User: Which surface of the target, a DUF488 family protein from Maribellus, does this nanobody cover?

Target: MIAIRRAYEQKSPDEVFSVFFDRLWPRGLKKQEAQWDLWMKEVAPSVELRKWFNHEIPRWEEFKLLYTRELKQKPQTLQELKKLELQHNQLTLVYAAKDRNHNHALVIKALLDCL

Starting nanobody: QVQLQESGGGLVQAGGSLRLSCAASERLSDNFQMGWFRQGPGKEREFAAAIRLNDESTYYADSVKGRFTISRDNDKNTVYLQMNSLKPDDTAVYYCAAVFSAWLNEPPKERAYAYWGQGTQVTVSS

Co-folded model of the target and the binder:
């Protein structure tokens, strides 16, 4: 089972294991306030892709394709995330972006759900 | 699948030294961290030391800091734990573990480690 939440949100009671996977630490959060078990910044979109996307909604469909290609070039990364889901019977993907409908966690979830 | 195998455990008198080795069955990418956990008689398993493979940053539990040193040999896919000034309280089964992650200040907690060895017994006699 894979769930998604923002880094700035309170941990859900149903959350068992959580991974944060932005490239940079969330602005304004202290380490003590972080509510995730693991940081995998290697999963994040490339710097170039993130800058190109720049949260522009018209670029979302192409971003999904490009990020999916980046993730498929990292099969070990996907295997490690799937292993954590199986190990804990649950995985929460944690992200920092404000837009809940156009963020990289949705792409990762879709890809992991097909594995 | 990556497998971890510890070696180097044994019996040693207090004040002595041992060097543990953890061999990985294949080269782990630099995105991994490796570490050592230990479980003494009747105790919960606890963190001892970790090394981040990309830059060799190390971290130690307060109980072993200054006495234990973690290092790696990338050519042999092996991580070492040099244990000096051993005390009876260091008696434990020592487990090698690995996790696919980055960290800022501290290694991840035990529950995040996806790969574990079988353990090697270290016994420190008084």
């Amino acid at each position: 089972m894979i769930a998604i939440r923002r880094a700035y949100e309170q941990k859900s009671p149903d959350e068992v294991f959580s991974v944060f996977f932005d490239r940079l630490w969330p602005r304004g959060l202290k380490k003590q306030e972080a509510q995730w078990d693991l940081w995998m910044k290697e999963v994040a979109p490339s710097v170039e892709l993130r800058k190109w996307f720049n949260h522009e909604i018209p670029r979302w469909e192409e971003f999904k394709l490009l990020y999916t290609r980046e993730l498929k070039q990292k099969p070990q990364t996907l295997q490690e995330l799937k292993k954590l889901e199986l190990q804990h019977n649950q995985l929460t993907l944690v992200y920092a972006a404000k837009d809940r409908n156009h963020n990289h966690a949705l792409v990762i979830k879709a890809l992991l759900d097909c594995l | 699948q990556v497998q971890l195998q510890e070696s180097g455990g044994g019996l040693v008198q207090a004040g002595g030294s041992l060097r543990l080795s953890c061999a990985a069955s294949e080269r782990l990418s630099d995105n991994f961290q490796m570490g050592w956990f230990r479980q003494g008689p009747g105790k919960e398993r606890e963190f001892a030391a970790a090394i981040r493979l990309n830059d060799e940053s190390t971290y130690y539990a307060d109980s072993v800091k200054g006495r234990f040193t973690i290092s790696r040999d990338n050519d042999k896919n092996t991580v070492y734990l040099q244990m000096n000034s051993l005390k009876p309280d260091d008696t434990a089964v020592y487990y090698c573990a690995a996790v696919f992650s980055a960290w800022l200040n501290e290694p991840p907690k035990e529950r995040a480690y996806a790969y574990w060895g079988q353990g090697t017994q270290v016994t420190v006699s008084s």

Advisor: It covers the target's loop around Asp37, Leu38, Trp39 and Met40, a helical face from Gln76 to His88, and nearby Val16, Phe17 and Glu42. The binder's CDR3 makes most of the contacts, with help from CDR1. Numbering is sequential along each chain, not an antibody scheme. All structures and binding effects here are computed by a predictive model, not measured in a laboratory. Each trial is compared with the parent, the best design up to that point.

User: What comes of Phe100→Gln, Asn105→Tyr and Arg111→His in CDR3?

Advisor: A large predicted loss. In the parent, Phe100 rests against target Met40, Thr77 and Glu80, Asn105 meets target Lys31, and Arg111 forms a salt bridge with target Asp37. The variant has no reliable pose, so losing the ring and the charge is only a plausible explanation.

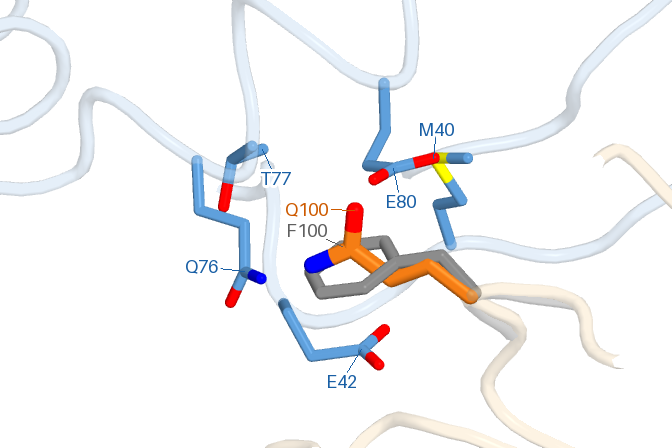
Phe100→Gln overlaid near target Met40, Thr77 and Glu80, with the old side chain gray, the new one orange and target residues blue. Only one of the repeated predictions is pictured each time, with dashes for its possible hydrogen bonds; the text goes by what most predictions agree on, which may be fewer bonds.

User: And Ser29→Tyr in CDR1, with Leu104→Tyr and Tyr113→Phe in CDR3?

Advisor: Predicted affinity decreases. The parent's Leu104 lies against target Trp25 and Trp39, while its Ser29 and Tyr113 only graze the target. A tyrosine might crowd those tryptophans, but the variant's placement is too uncertain to tell.

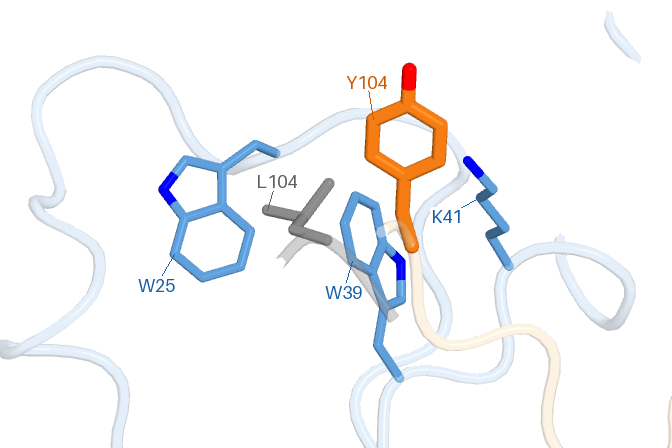
Leu104→Tyr beside target Trp25, Trp39 and Lys41.

User: What about Phe100→Trp, Ser101→Ala and Tyr113→Asn?

Advisor: The predicted loss is large, and no dependable complex emerges. Alanine lacks the hydroxyl with which Ser101 hydrogen-bonds to the backbone of target Trp39, and tryptophan may be too bulky at binder position 100. No single edit can be blamed.

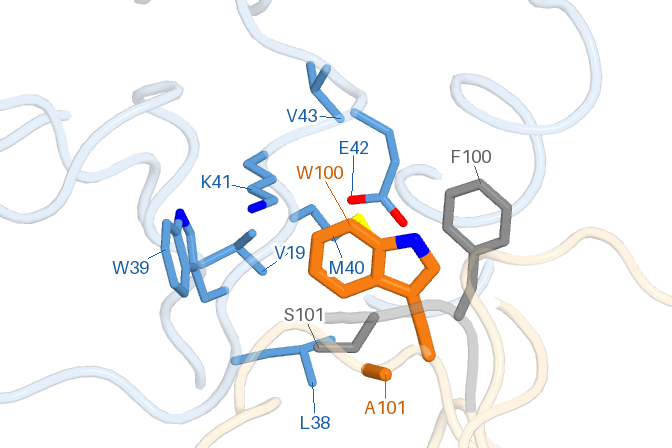
Phe100→Trp and Ser101→Ala overlaid near target Leu38, Trp39 and Met40.

User: How does Arg111→Lys fare alone?

Advisor: Predicted affinity is essentially unchanged, and the parent stays. Like arginine, lysine pairs with target Asp37, hydrogen-bonds to the backbone of target Val16 and leans on target Phe17. Either long, positive side chain seems to serve.

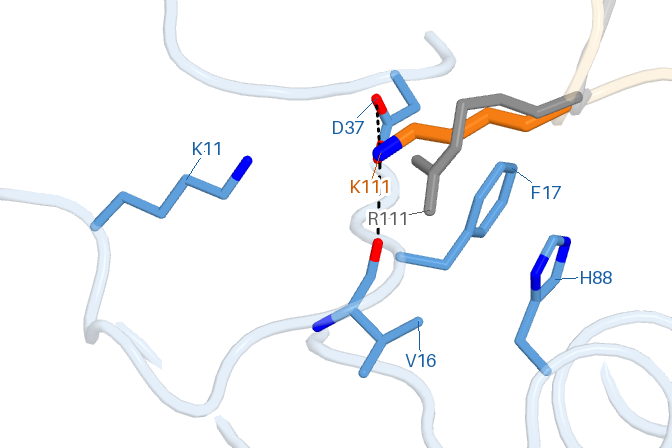
Arg111→Lys among target Val16, Phe17, Asp37 and His88.

User: What do Ser29→Ala, Phe32→Val and Arg111→Ile do?

Advisor: They bring a predicted loss. Valine may fall short of target Gln76 and Glu80, which Phe32 reaches from CDR1, and isoleucine cannot form a salt bridge with target Asp37. Without a trustworthy pose, both reasons remain conjecture.

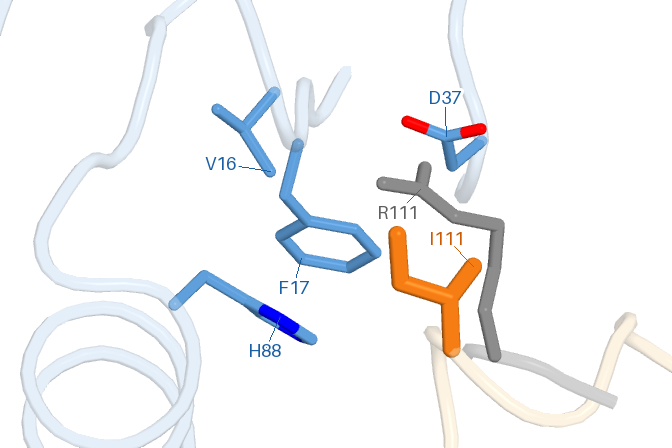
Arg111→Ile near target Val16, Phe17, Asp37 and His88.

User: And Phe100→Asn, Ser101→Trp and Arg111→Phe?

Advisor: Predicted affinity decreases sharply, and the binder cannot be placed with confidence. The edits remove the ring against target Met40, the hydroxyl bonded to target Trp39 and the charge facing target Asp37. Any of these could matter.

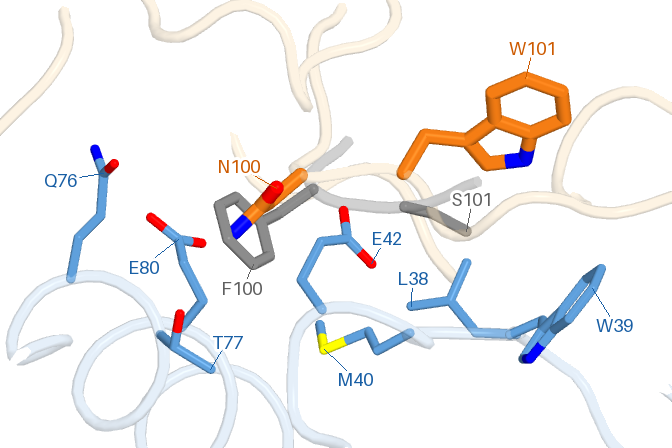
Phe100→Asn and Ser101→Trp overlaid near target Leu38, Trp39, Met40 and Thr77.

User: What happens with Phe100→Tyr, Leu104→Val and Ala114→Thr?

Advisor: A large predicted gain, making this the new parent. Tyr100 keeps the old ring's contacts, touches target Gln76 and hydrogen-bonds to target Thr77. Val104 stays on target Trp39 but leaves target Trp25, and Thr114 meets target Leu84 where alanine met target Lys83.

Elsewhere, the backbones of binder Ala102 and Arg111 gain hydrogen bonds to target Glu42 and Gln87, respectively, while binder Asn105 leaves target Lys31. CDR3 may be seated better overall, but the credit belongs to the edits jointly.

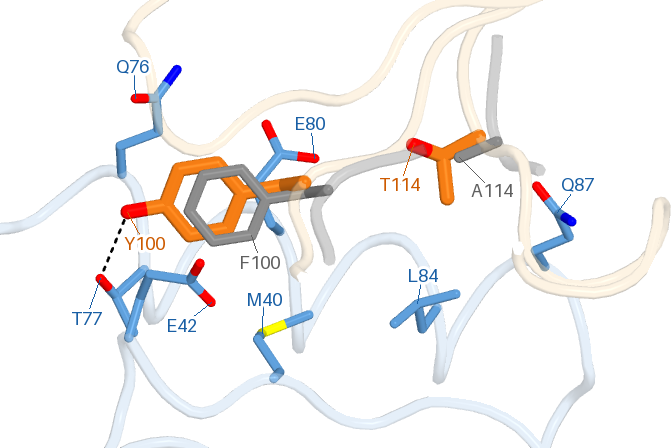
Phe100→Tyr and Ala114→Thr with target Met40, Thr77, Glu80 and Leu84.

User: What does Phe32→Trp do?

Advisor: Predicted affinity decreases. Tryptophan holds on to target Glu80 but loses target Gln76. Binder Asn105 returns to target Lys31, and binder Ala102 loses its bond to target Glu42, suggesting that the larger CDR1 ring nudges CDR3.

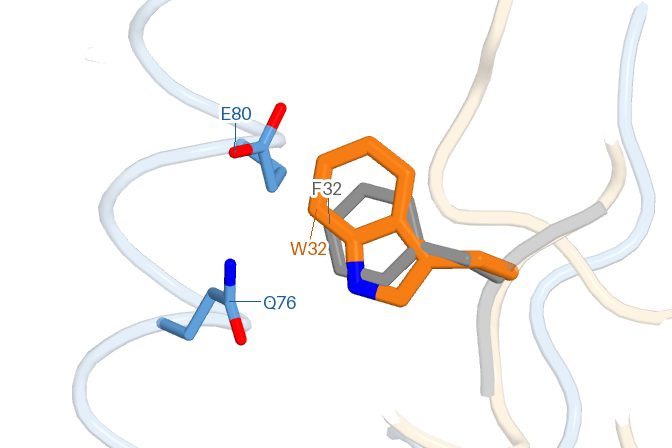
Phe32→Trp beside target Gln76 and Glu80.

User: How about Tyr100→Glu?

Advisor: This is a predicted loss. The binder adopts another pose, with Glu100 by target Leu106 and Lys109. Glutamate probably suits the original site poorly, offering no ring for target Met40 and bringing negative charge near target Glu80.

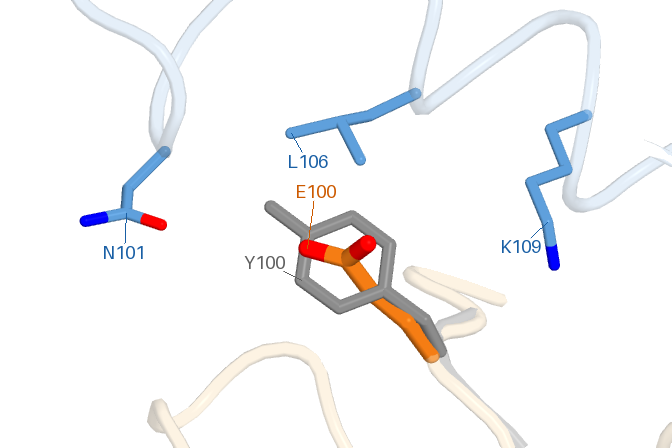
Tyr100→Glu, with the binders superimposed, near target Asn101, Leu106 and Lys109.

User: And Tyr100→Phe?

Advisor: Predicted affinity holds about level, so the parent keeps tyrosine. Phenylalanine covers the same target residues without the hydrogen bond to target Thr77. The ring appears to matter more than the hydroxyl, which suggests the earlier gain owes more to binder Val104, Thr114 or both.

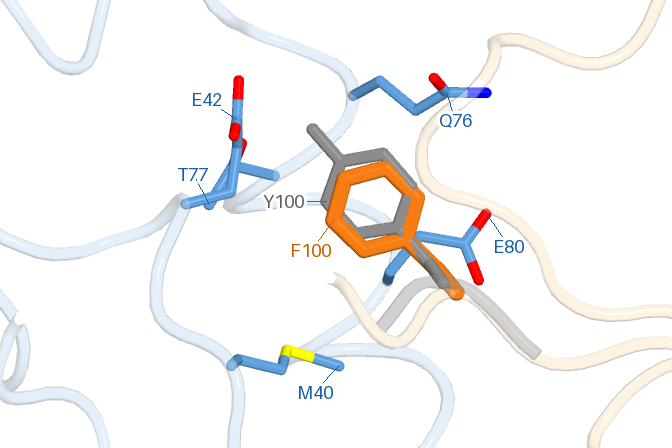
Tyr100→Phe against target Met40, Gln76, Thr77 and Glu80.

User: What about Tyr115→His, at the end of CDR3?

Advisor: Predicted affinity increases, and the edit is carried forward. Histidine preserves tyrosine's packing and hydrogen bonds with target Glu80 and Lys83. Its neighbour Thr114 now hydrogen-bonds to that glutamate and touches that lysine, so the smaller ring may let this stretch settle against the helix.

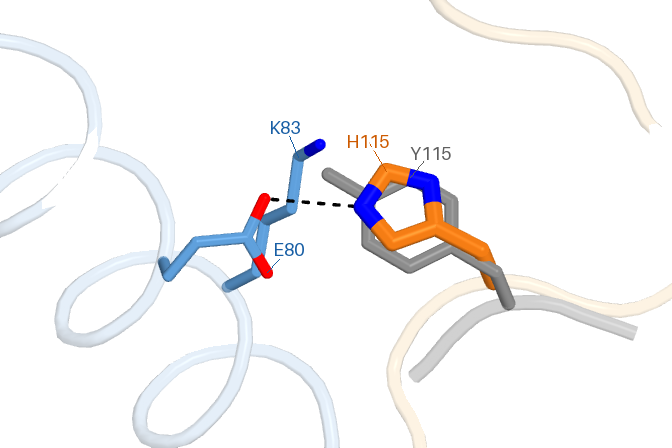
Tyr115→His beside target Glu80 and Lys83.

User: How does Ala112→Thr in CDR3 turn out?

Advisor: It gives a predicted loss. Threonine still sits on target Phe17 and Leu38 and also reaches target Asp37, but the bond from binder Ala102 to target Glu42 disappears. A branched side chain in this snug spot may displace the loop.

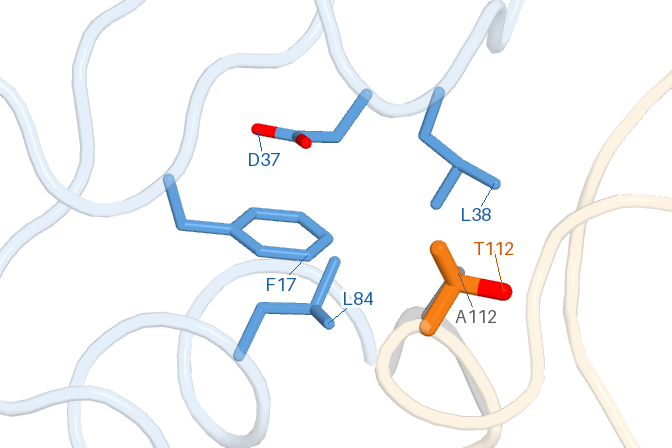
Ala112→Thr among target Phe17, Asp37, Leu38 and Leu84.

User: And Arg111→Leu?

Advisor: Predicted affinity decreases steeply. Leucine's backbone still bonds to target Gln87 and His88, but the salt bridge to target Asp37, the hydrogen bond to target Val16 and the contact with target Phe17 all vanish. Since lysine is tolerated, reach and positive charge together look important.

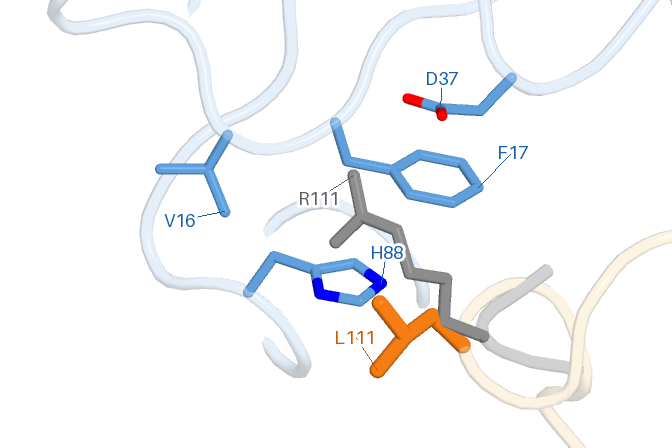
Arg111→Leu near target Val16, Phe17, Asp37 and His88.

User: What of Arg52→Leu in CDR2, with Ala102→Glu and Ala112→Thr?

Advisor: Together they produce a predicted loss. Binder position 52 has no consistent target contact either way. Glu102 puts a negative charge near target Glu42, where alanine made a backbone hydrogen bond. Binder Val99 and Pro108 leave target Leu38, and binder His115 loses its bond to target Lys83, despite new contacts with target Trp39 and Asp37. Repulsion is plausible, but Ala112→Thr is already unfavourable alone.

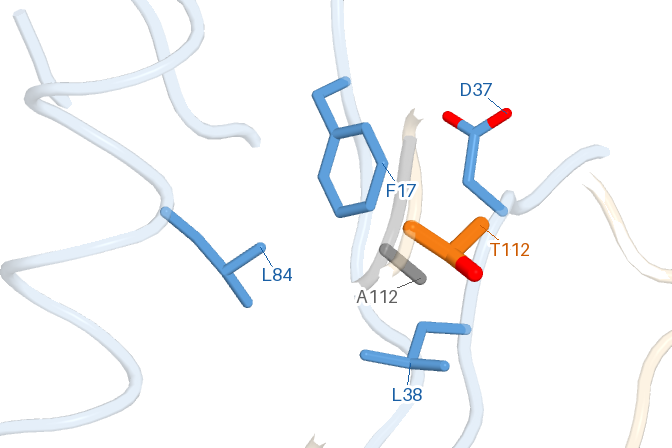
Ala112→Thr with target Phe17, Asp37, Leu38 and Leu84.

User: What does Ser101→Asp do?

Advisor: Predicted affinity decreases. Aspartate still touches target Leu38 but loses the hydrogen bond to the backbone of target Trp39, perhaps because, unlike serine, it cannot donate one. Binder Tyr100 also slips off target Gln76, and binder Ala102 no longer bonds to target Glu42.

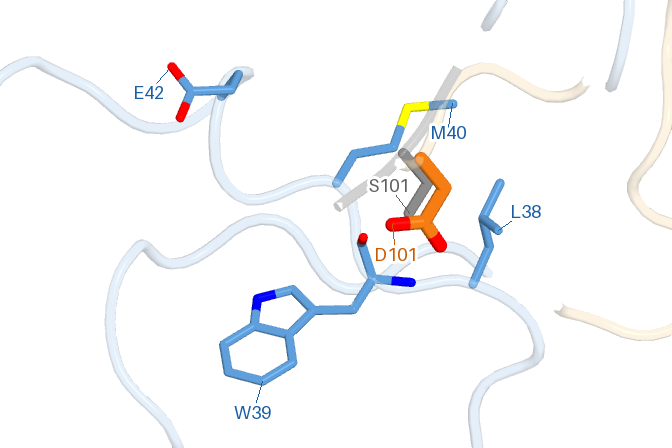
Ser101→Asp beside target Leu38, Trp39, Met40 and Glu42.

User: How about Tyr100→Asp, Tyr113→Gly and His115→Arg?

Advisor: A large predicted loss follows. The pose changes, and Asp100 merely brushes target Lys41 and Glu42. Gly113 and Arg115 make no lasting contacts, whereas the parent's Tyr113 backbone bonds to target Gln87 and its His115 to target Glu80 and Lys83. The combination seems to undo the hold on the helix.

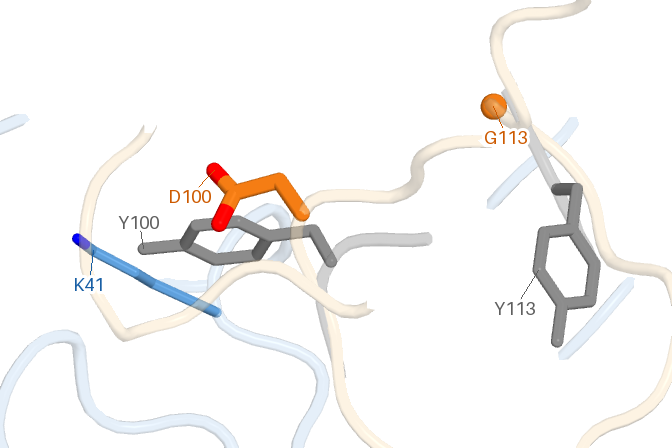
Tyr100→Asp and Tyr113→Gly, with the binders superimposed, near target Lys41.

User: And Ser29→Tyr, Tyr100→His and Ser101→Leu?

Advisor: Predicted affinity decreases greatly. Leucine's side chain cannot hydrogen-bond to target Trp39, and the smaller, more polar histidine may cover target Met40 less well. With no credible pose, the cause stays open.

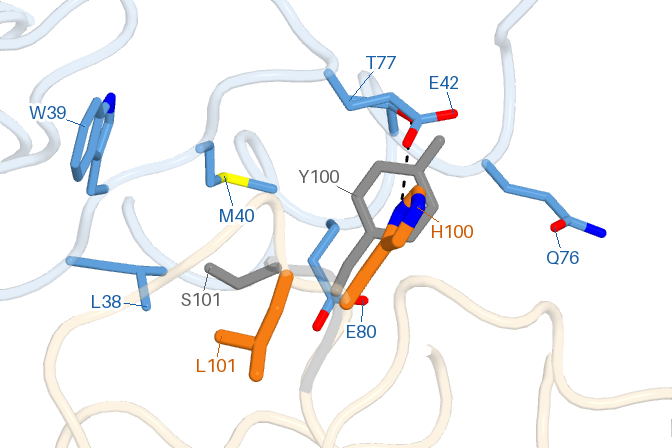
Tyr100→His and Ser101→Leu near target Leu38, Trp39, Met40 and Thr77.

User: What comes of Tyr100→Arg, Ser101→Leu and Tyr113→Ser?

Advisor: The result is a large predicted loss, with the binding geometry unresolved. Giving up both the ring on target Met40 and the hydroxyl bonded to target Trp39 is a likely reason, though the edits cannot be separated.

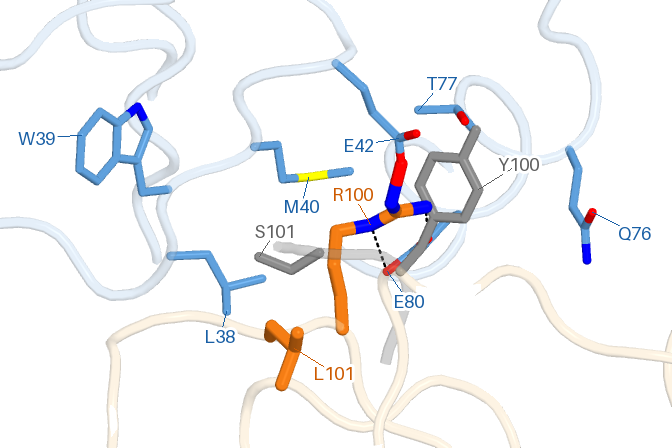
Tyr100→Arg and Ser101→Leu near target Trp39, Met40, Thr77 and Glu80.

User: Which design is best overall?

Advisor: The one carrying Phe100→Tyr, Leu104→Val, Ala114→Thr and Tyr115→His. It shows a large predicted gain over the start, and its interface is modelled with confidence.

Final nanobody: QVQLQESGGGLVQAGGSLRLSCAASERLSDNFQMGWFRQGPGKEREFAAAIRLNDESTYYADSVKGRFTISRDNDKNTVYLQMNSLKPDDTAVYYCAAVYSAWVNEPPKERAYTHWGQGTQVTVSS

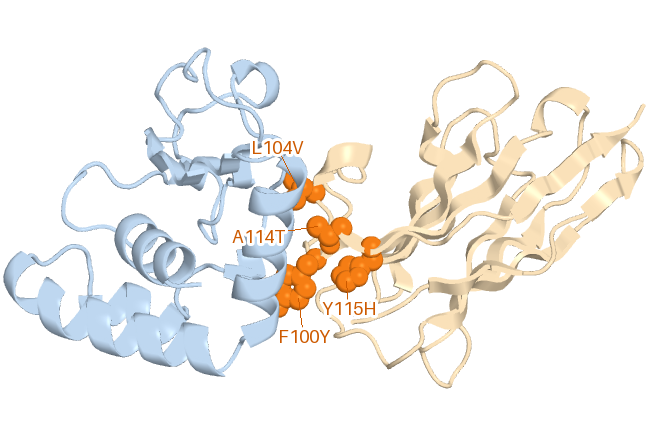
The whole final complex, with the target pale blue, the binder pale orange and side chains that differ from the start as orange spheres.

User: So what does this target want from a binder?

Advisor: The predictions favour a CDR3 spanning the target's loop and helix. Binder position 111 calls for a long, positive side chain, arginine or lysine, to reach target Asp37. Position 100 suits tyrosine or phenylalanine against target Met40 and the helix, and position 101 suits serine, bonded to the backbone of target Trp39. Histidine is preferred to tyrosine at 115, beside target Glu80 and Lys83. Valine at 104 and threonine at 114 are favoured together, their separate shares unknown.

The predictions argue against acidic residues at binder positions 100 and 101, and less certainly 102. They also disfavour leucine at 111 and extra bulk at 32 and 112, where phenylalanine fares better than tryptophan and alanine better than threonine.